# Side-chain substitutions in a minibinder against a DUF5666 protein

The starting design was a helical minibinder of 91 residues, directed at a DUF5666 domain-containing protein from Desulfovibrio sp. An276.

Target sequence: MPACAFFPSAFLRVSSLLRKGLCGGFLCAFLSAAPSAQAAQPAPLPGQPGSDESVEVWSGSILSATFRVGMCTKADGSLRGVFLLTHKSGETDVYHLYGSVKDLNFEARHASGHVIWGDLSDPGTVRGKMRIKRGMKFSFEGKRQYNARVSADCTPLP

Starting binder: NDEEGRRAIRNLQILAQRLWQVFQRKAAEAGGDPEEIERAAQEFERRLKQAYRAIARQLTDPEERARLKEIYEDQLESVREYVEELKRDSQ

Co-folded model of the target and the binder:
Amino acid sequence: MPACAFFPSAFLRVSSLLRKGLCGGFLCAFLSAAPSAQAAQPAPLPGQPGSDESVEVWSGSILSATFRVGMCTKADGSLRGVFLLTHKSGETDVYHLYGSVKDLNFEARHASGHVIWGDLSDPGTVRGKMRIKRGMKFSFEGKRQYNARVSADCTPLP
Amino acid sequence: NDEEGRRAIRNLQILAQRLWQVFQRKAAEAGGDPEEIERAAQEFERRLKQAYRAIARQLTDPEERARLKEIYEDQLESVREYVEELKRDSQ
Repeated sequence: MPACAFFPSAFLRVSSLLRKGLCGGFLCAFLSAAPSAQAAQPAPLPGQPGSDESVEVWSGSILSATFRVGMCTKADGSLRGVFLLTHKSGETDVYHLYGSVKDLNFEARHASGHVIWGDLSDPGTVRGKMRIKRGMKFSFEGKRQYNARVSADCTPLP
Repeated sequence: NDEEGRRAIRNLQILAQRLWQVFQRKAAEAGGDPEEIERAAQEFERRLKQAYRAIARQLTDPEERARLKEIYEDQLESVREYVEELKRDSQ
């Protein structure tokens, strides 16, 4: 049931912080996207992004949650990615992102209107911001891992 | 540079999220009234400033203080952008 049904829920939920509040919408519905709603057309072969893509996996924390992000970038700078956000409860939200990299800066957007952008000038670290559509802006920082595996849809693998 | 600065940033962003939920509820209850929306936004800003100042006083590293200030300013910008969106929606 979408958080908006009854209420949330401004953005996709930091669920543990919202137990008394509305079912906030921020980190959930759209989120929720059940995108994992894998409704999706599953990738044919895991760990095999396009032959012209470079791959990174980012990991870190934002608020009370942790994240892992697969980022697949073509030589022309176009970027696709999958952002996995794992809450304290263990529940994981999945966001498919599309965007670009230019001059060591990235920007990517989720279909619901959420955006991430940031700086890749440090080869070991990503520093970025996330704006929830009609919501707050958060800063995040993560470690960049090269040679990491992703599925064909760019979902980070263990 | 260290865990103290990262913890301060995390704490400020968690507090900002809580304040934002209150702001959004009050803005929704305003029913499009621009004075009520502005009052709710100003209350968010006032409380966020108090939290920011309390957390910043406990940091000794100037670089960590500068990063915390950036986080605080991001939240001020967020509320102003949201208020502008609400004004456009009411036209």

Binder helices 1 and 3 lay against the target's strand residues from R127 to E141 and nearby loops. On helix 1, Q13, I14, Q17 and W20 met target L63, G135, M136, F138 and S139. Helix 3 presented acidic side chains to target K129, R131, R134 and K137.

Nothing was measured in the laboratory: all structures and effects were computed. Each variant was made from, and compared with, the best design up to that point, called the baseline.

## Helix 1 beside target M136 and L63

The first substitution, W20F, replaced a tryptophan that rested on target G135 and M136. Predicted binding was improved, and the variant became the baseline. F20 kept those contacts while the pose shifted: binder Q17 moved from target M136 to F138, binder F44 and Q75 reached M136, and Q75 lost its hydrogen bond to the target K137 backbone. The smaller ring may have let the binder settle more closely around the methionine.

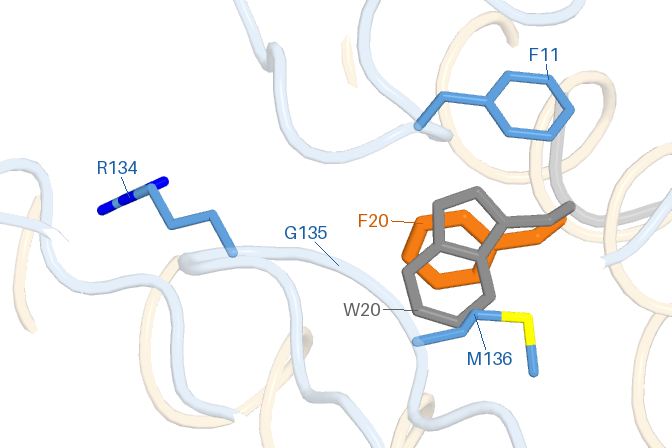
W20F near target R134, G135 and M136, with the old side chain gray, the new one orange and target residues blue. Only one of the repeated predictions is pictured each time, with dashes for its possible hydrogen bonds; the text goes by what most predictions agree on, which may be fewer bonds.

R10K altered an arginine that hydrogen-bonded to the backbone of target L63. Predicted binding was unchanged, so R10 stayed. The lysine only grazed L63, suggesting that the hydrogen bond contributed little.

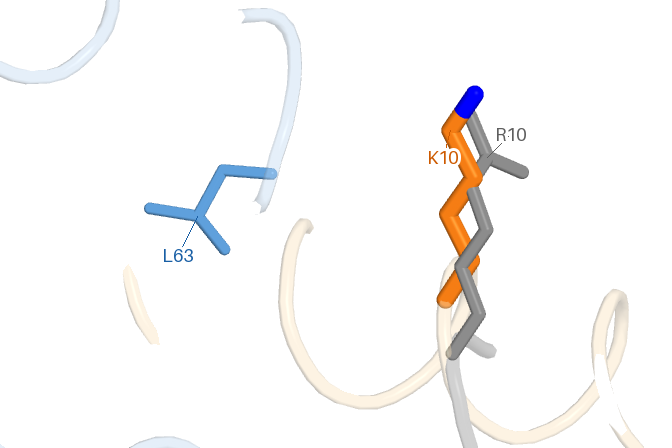
R10K beside target L63.

I14Y put an aromatic ring in place of an isoleucine lying against target L63. The variant scored below the baseline and was dropped. Y14 made little contact with the leucine, perhaps because the long, flat ring fitted this spot less well than a compact branched side chain.

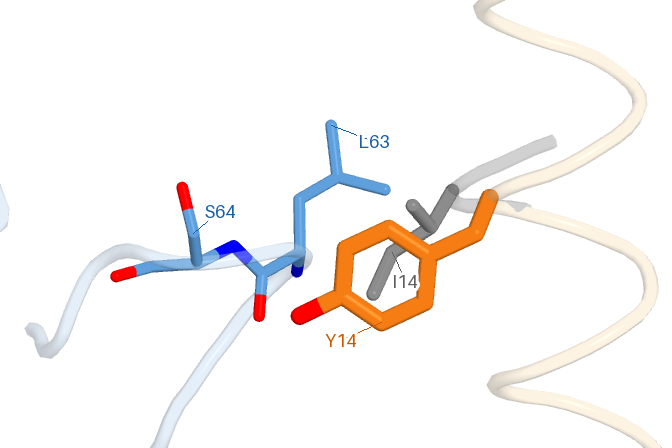
I14Y beside target L63 and S64.

## Helix 3 at target K137

E77F exchanged a glutamate that formed a salt bridge with target K137. The result was a large predicted loss, and E77 was retained. The phenylalanine hardly reached K137, and binder D74 also lost its salt bridge to that lysine. An uncharged ring probably could not replace the acid's hold on this positive group.

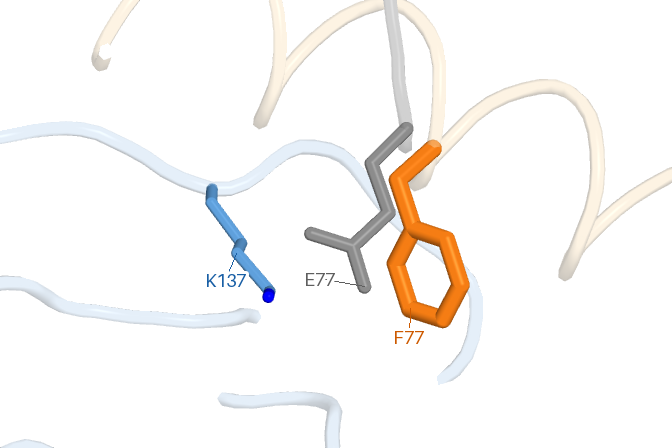
E77F beside target K137.

## Along helix 1 and into helix 2

R6K+I14E changed both an arginine paired with target E141 and the isoleucine against target L63. By the model, this variant was less likely to bind, and it was set aside. K6 kept the salt bridge and E14 still touched L63. A carboxylate suits a leucine neighbor poorly, which could explain the loss, but neither substitution was tested alone.

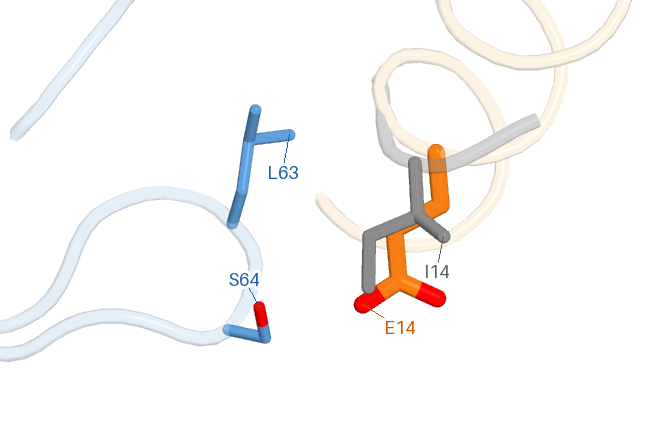
I14E beside target L63 and S64.

In Q17Y+L48A, the original glutamine touched target F138, while the helix 2 leucine had no stable target contact. The pair gave a predicted gain and was carried forward. Y17 spanned target L63 and F138. In the shifted pose, binder S78 gained contact with target K137 and binder V79 with M136, while binder F44 left M136 and the D74 salt bridge to K137 was lost. Aromatic coverage of nonpolar residues was a plausible cause, although L48A may have contributed by altering the packing between helices.

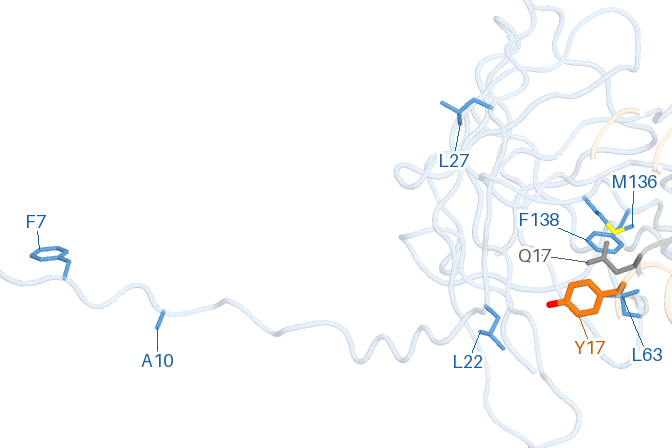
Q17Y among target residues including L63, M136 and F138.

R10Y+F20L replaced the arginine bonded to the target L63 backbone and the ring lying over target G135 and M136. It was predicted to weaken binding greatly and was not kept. The pose shifted, with Y10 against L63, L20 touching M136 but no longer G135, and binder A16 meeting M136. Because R10K had given up the same hydrogen bond without penalty, losing the ring at position 20 was the more suggestive change, though a cost from Y10 could not be excluded.

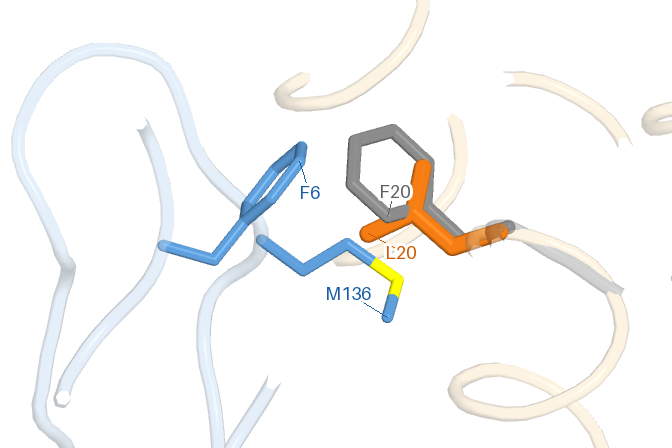
F20L near target F6 and M136, with the old binder laid onto the new pose.

E4K reversed the charge of a residue with no lasting target contact. The variant scored level with the baseline, which remained in place. K4 also stayed clear of the target, which probably explained the tolerance, and a contact between binder A16 and target M136 brought no evident benefit.

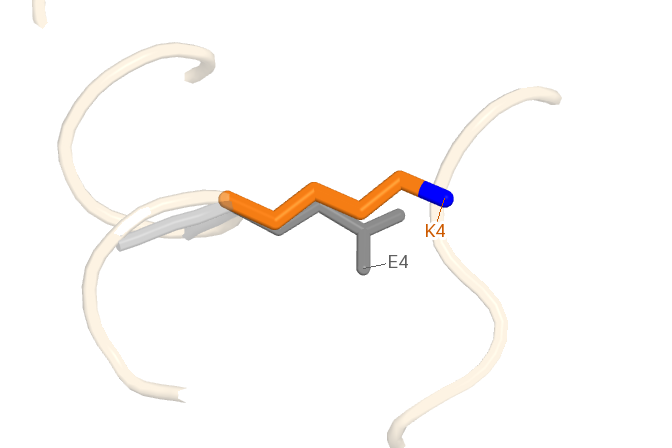
E4K, with the old binder laid onto the new pose and no target residue close enough to draw.

Y17W enlarged the ring that spanned target L63 and F138. There was no clear predicted gain or loss, and Y17 was kept. The pose shifted, and the tryptophan reached target I132 as well as L63 and F138. Either aromatic residue seemed able to cover this patch, with no reward for extra reach.

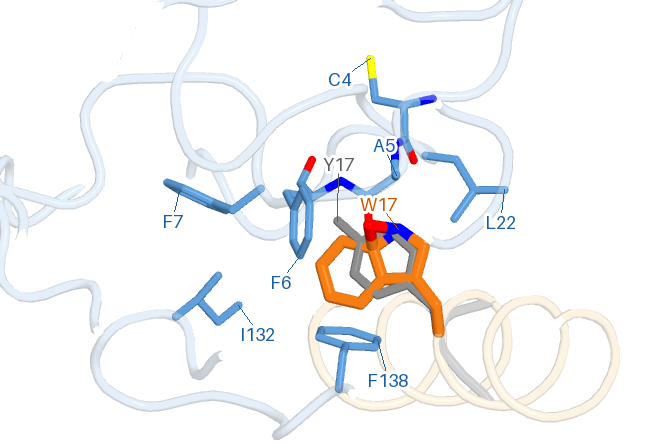
Y17W among target residues including I132 and F138, with the old binder laid onto the new pose.

## Helix 3 at target R131 and K137

S78D+E81F changed neighboring turns of helix 3. S78 had touched target M136 and K137, hydrogen-bonded to the K137 backbone, and bonded to target R131 through its own backbone. E81 had formed a salt bridge with R131. Predicted binding was sharply reduced, and the pair was discarded. The binder adopted a different pose, with D78 against target S15 and F81 without a stable partner. Placing a charge in the serine's close-fitting site, removing the salt bridge, or both could have displaced it.

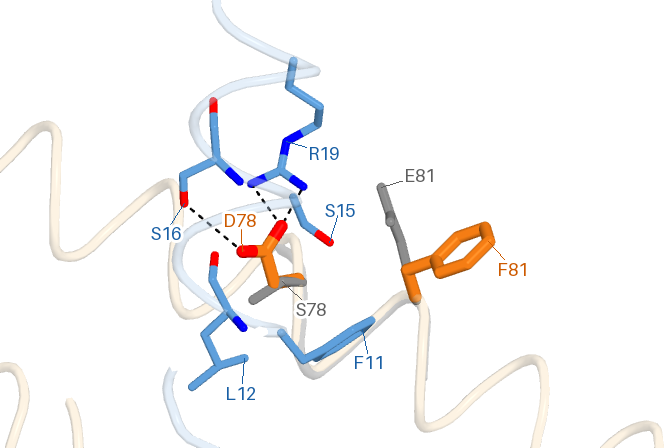
S78D+E81F near target F11, L12, S15, S16 and R19, with the old binder laid onto the new pose.

## Helix 1 over target M136

A16G removed a methyl group that only brushed target M136. The model made this variant more likely to bind, and it became the baseline. G16 was similarly marginal to M136, but the pose shifted. Binder D74 regained its salt bridge with target K137, while binder S78 lost its packing against K137 and binder V79 left M136. Glycine usually destabilizes helices and added no contact here, so the benefit may have come indirectly from the repositioning.

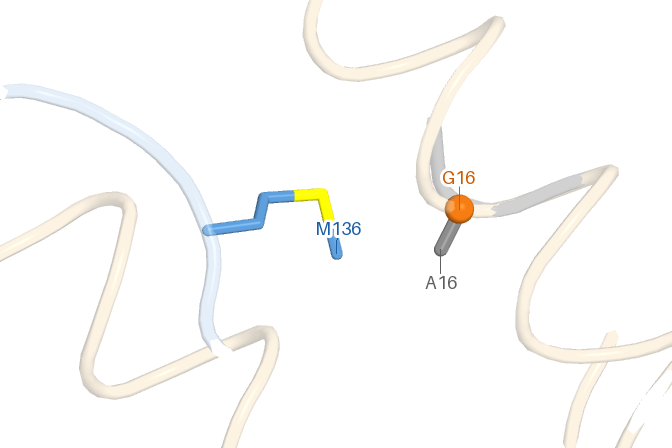
A16G beside target M136, with the old binder laid onto the new pose.

F20G removed the side chain covering target G135 and M136. This variant scored far below the baseline and was abandoned. The binder took a different pose, in which G20 scarcely touched target M136 and F138. The ring had probably anchored helix 1, a reading consistent with the earlier result for the pair containing F20L.

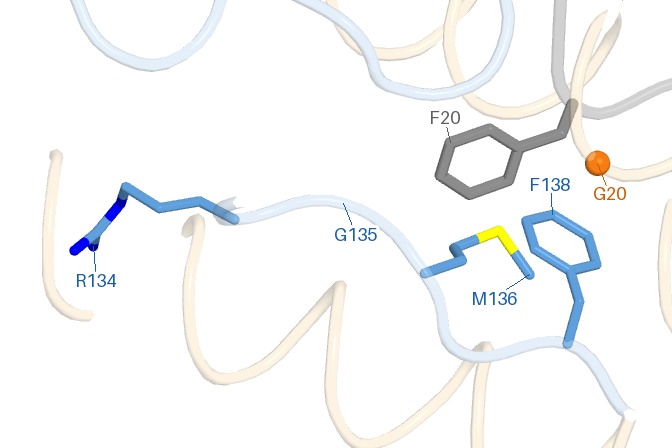
F20G near target R134, G135, M136 and F138.

## The target strand from M136 to E141

D74G+S78W replaced an aspartate salt-bridged to target K129 and K137, and a serine that touched target M136 and hydrogen-bonded to the K137 backbone. A large predicted loss followed, and neither substitution was kept. The binder moved to another pose, where neither new residue had a stable target contact. Glycine removed the charge pairing and tryptophan was probably too bulky for the serine's site, but their effects could not be separated.

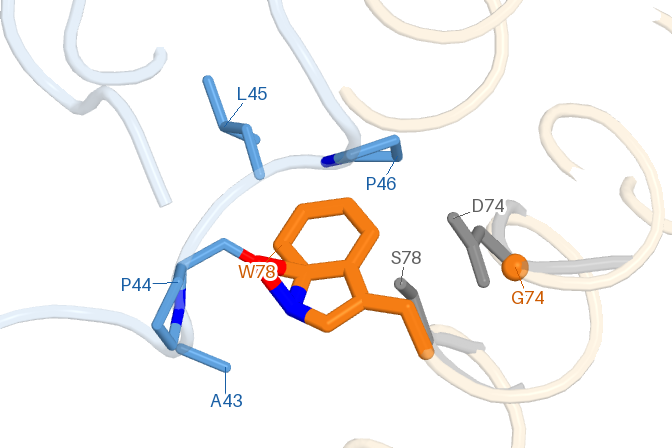
D74G+S78W near target A43, P44, L45 and P46, with the old binder laid onto the new pose.

Q13L changed a glutamine that lay against target F138 and S139 and hydrogen-bonded to the S139 backbone. The substitution was predicted to weaken binding severely, so Q13 stayed. The variant could not be placed on the target with confidence. Leucine is similar in size but has no side-chain hydrogen-bonding group, suggesting that the amide helped to fix the binder on the strand.

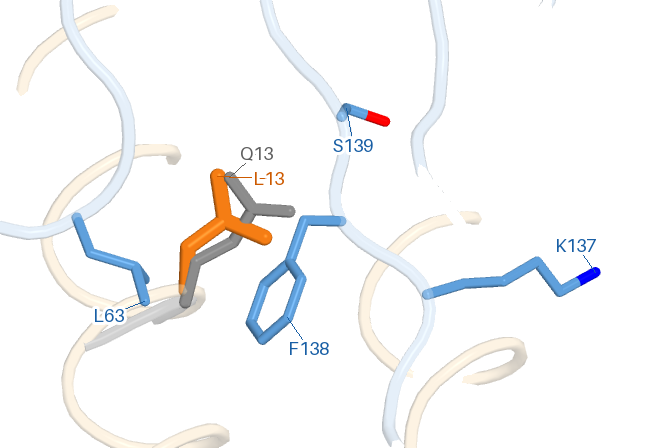
Q13L near target L63, K137, F138 and S139, with the variant laid onto the earlier design's pose.

R6Y replaced an arginine that, in this baseline, only skimmed target E141. Predicted binding was essentially unchanged, and the baseline stood. Y6 had no consistent target contact, so this peripheral position apparently contributed little with either residue.

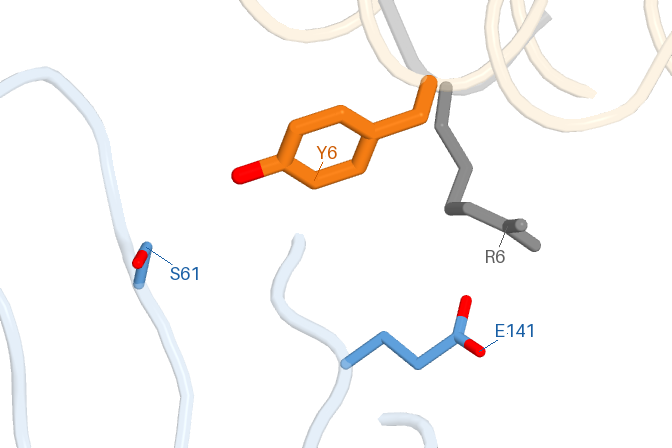
R6Y near target S61 and E141.

A56D+I71L combined a change at a helix 2 alanine without stable target contact and another at an isoleucine resting on target S139. Predicted binding was reduced, and the pair was not adopted. D56 remained off the interface, L71 made only slight contact with S139, and binder I14 lost its contact with target L63. Leucine's different branching may have loosened the fit, although an effect of D56 on the binder's fold remained possible.

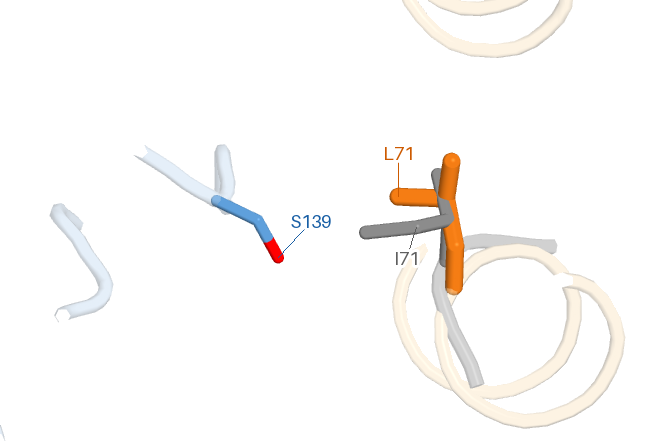
I71L beside target S139.

## The best design and the target's preferences

The best design carried A16G+Q17Y+W20F+L48A. It scored far above the starting design, and its interface was predicted with confidence.

Final binder: NDEEGRRAIRNLQILGYRLFQVFQRKAAEAGGDPEEIERAAQEFERRAKQAYRAIARQLTDPEERARLKEIYEDQLESVREYVEELKRDSQ

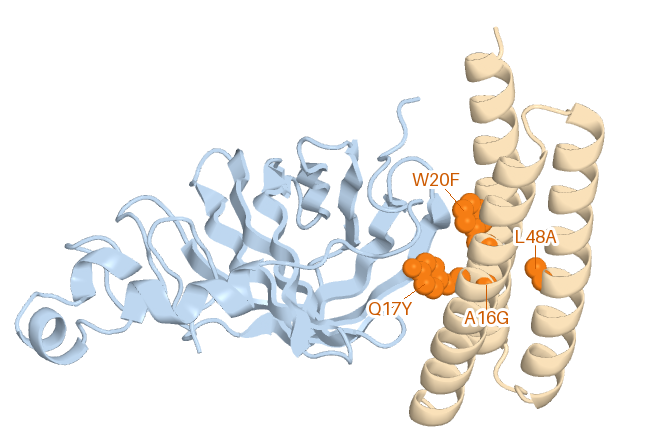
The whole final complex, with the target pale blue, the binder pale orange and side chains that differ from the start as orange spheres.

On helix 1, the predictions favored phenylalanine at position 20 over target G135 and M136, an aromatic residue at 17 across target L63 and F138, and isoleucine at 14 against L63. They also favored glutamine at 13, bonded to the target S139 backbone, and glycine over alanine at 16. Binder positions 4, 6 and 10 tolerated the single substitutions tried.

On helix 3, they favored acids facing the target's basic residues, most clearly binder E77 opposite K137. Paired substitutions gave less direct support for binder D74 at K129 and K137, E81 at R131, a small hydrogen-bonding serine at 78, and isoleucine at 71 against S139. Binder E70 and D89 also formed salt bridges, with target K129 and R134 respectively, but were never varied.

The changes to avoid, according to the predictions, were removing the ring at 20, replacing the amide at 13 or the acid at 77 with a nonpolar group, and putting tyrosine at 14. Charge at 14, and bulk or charge at 78, were also suspect, though each was tried only alongside another substitution.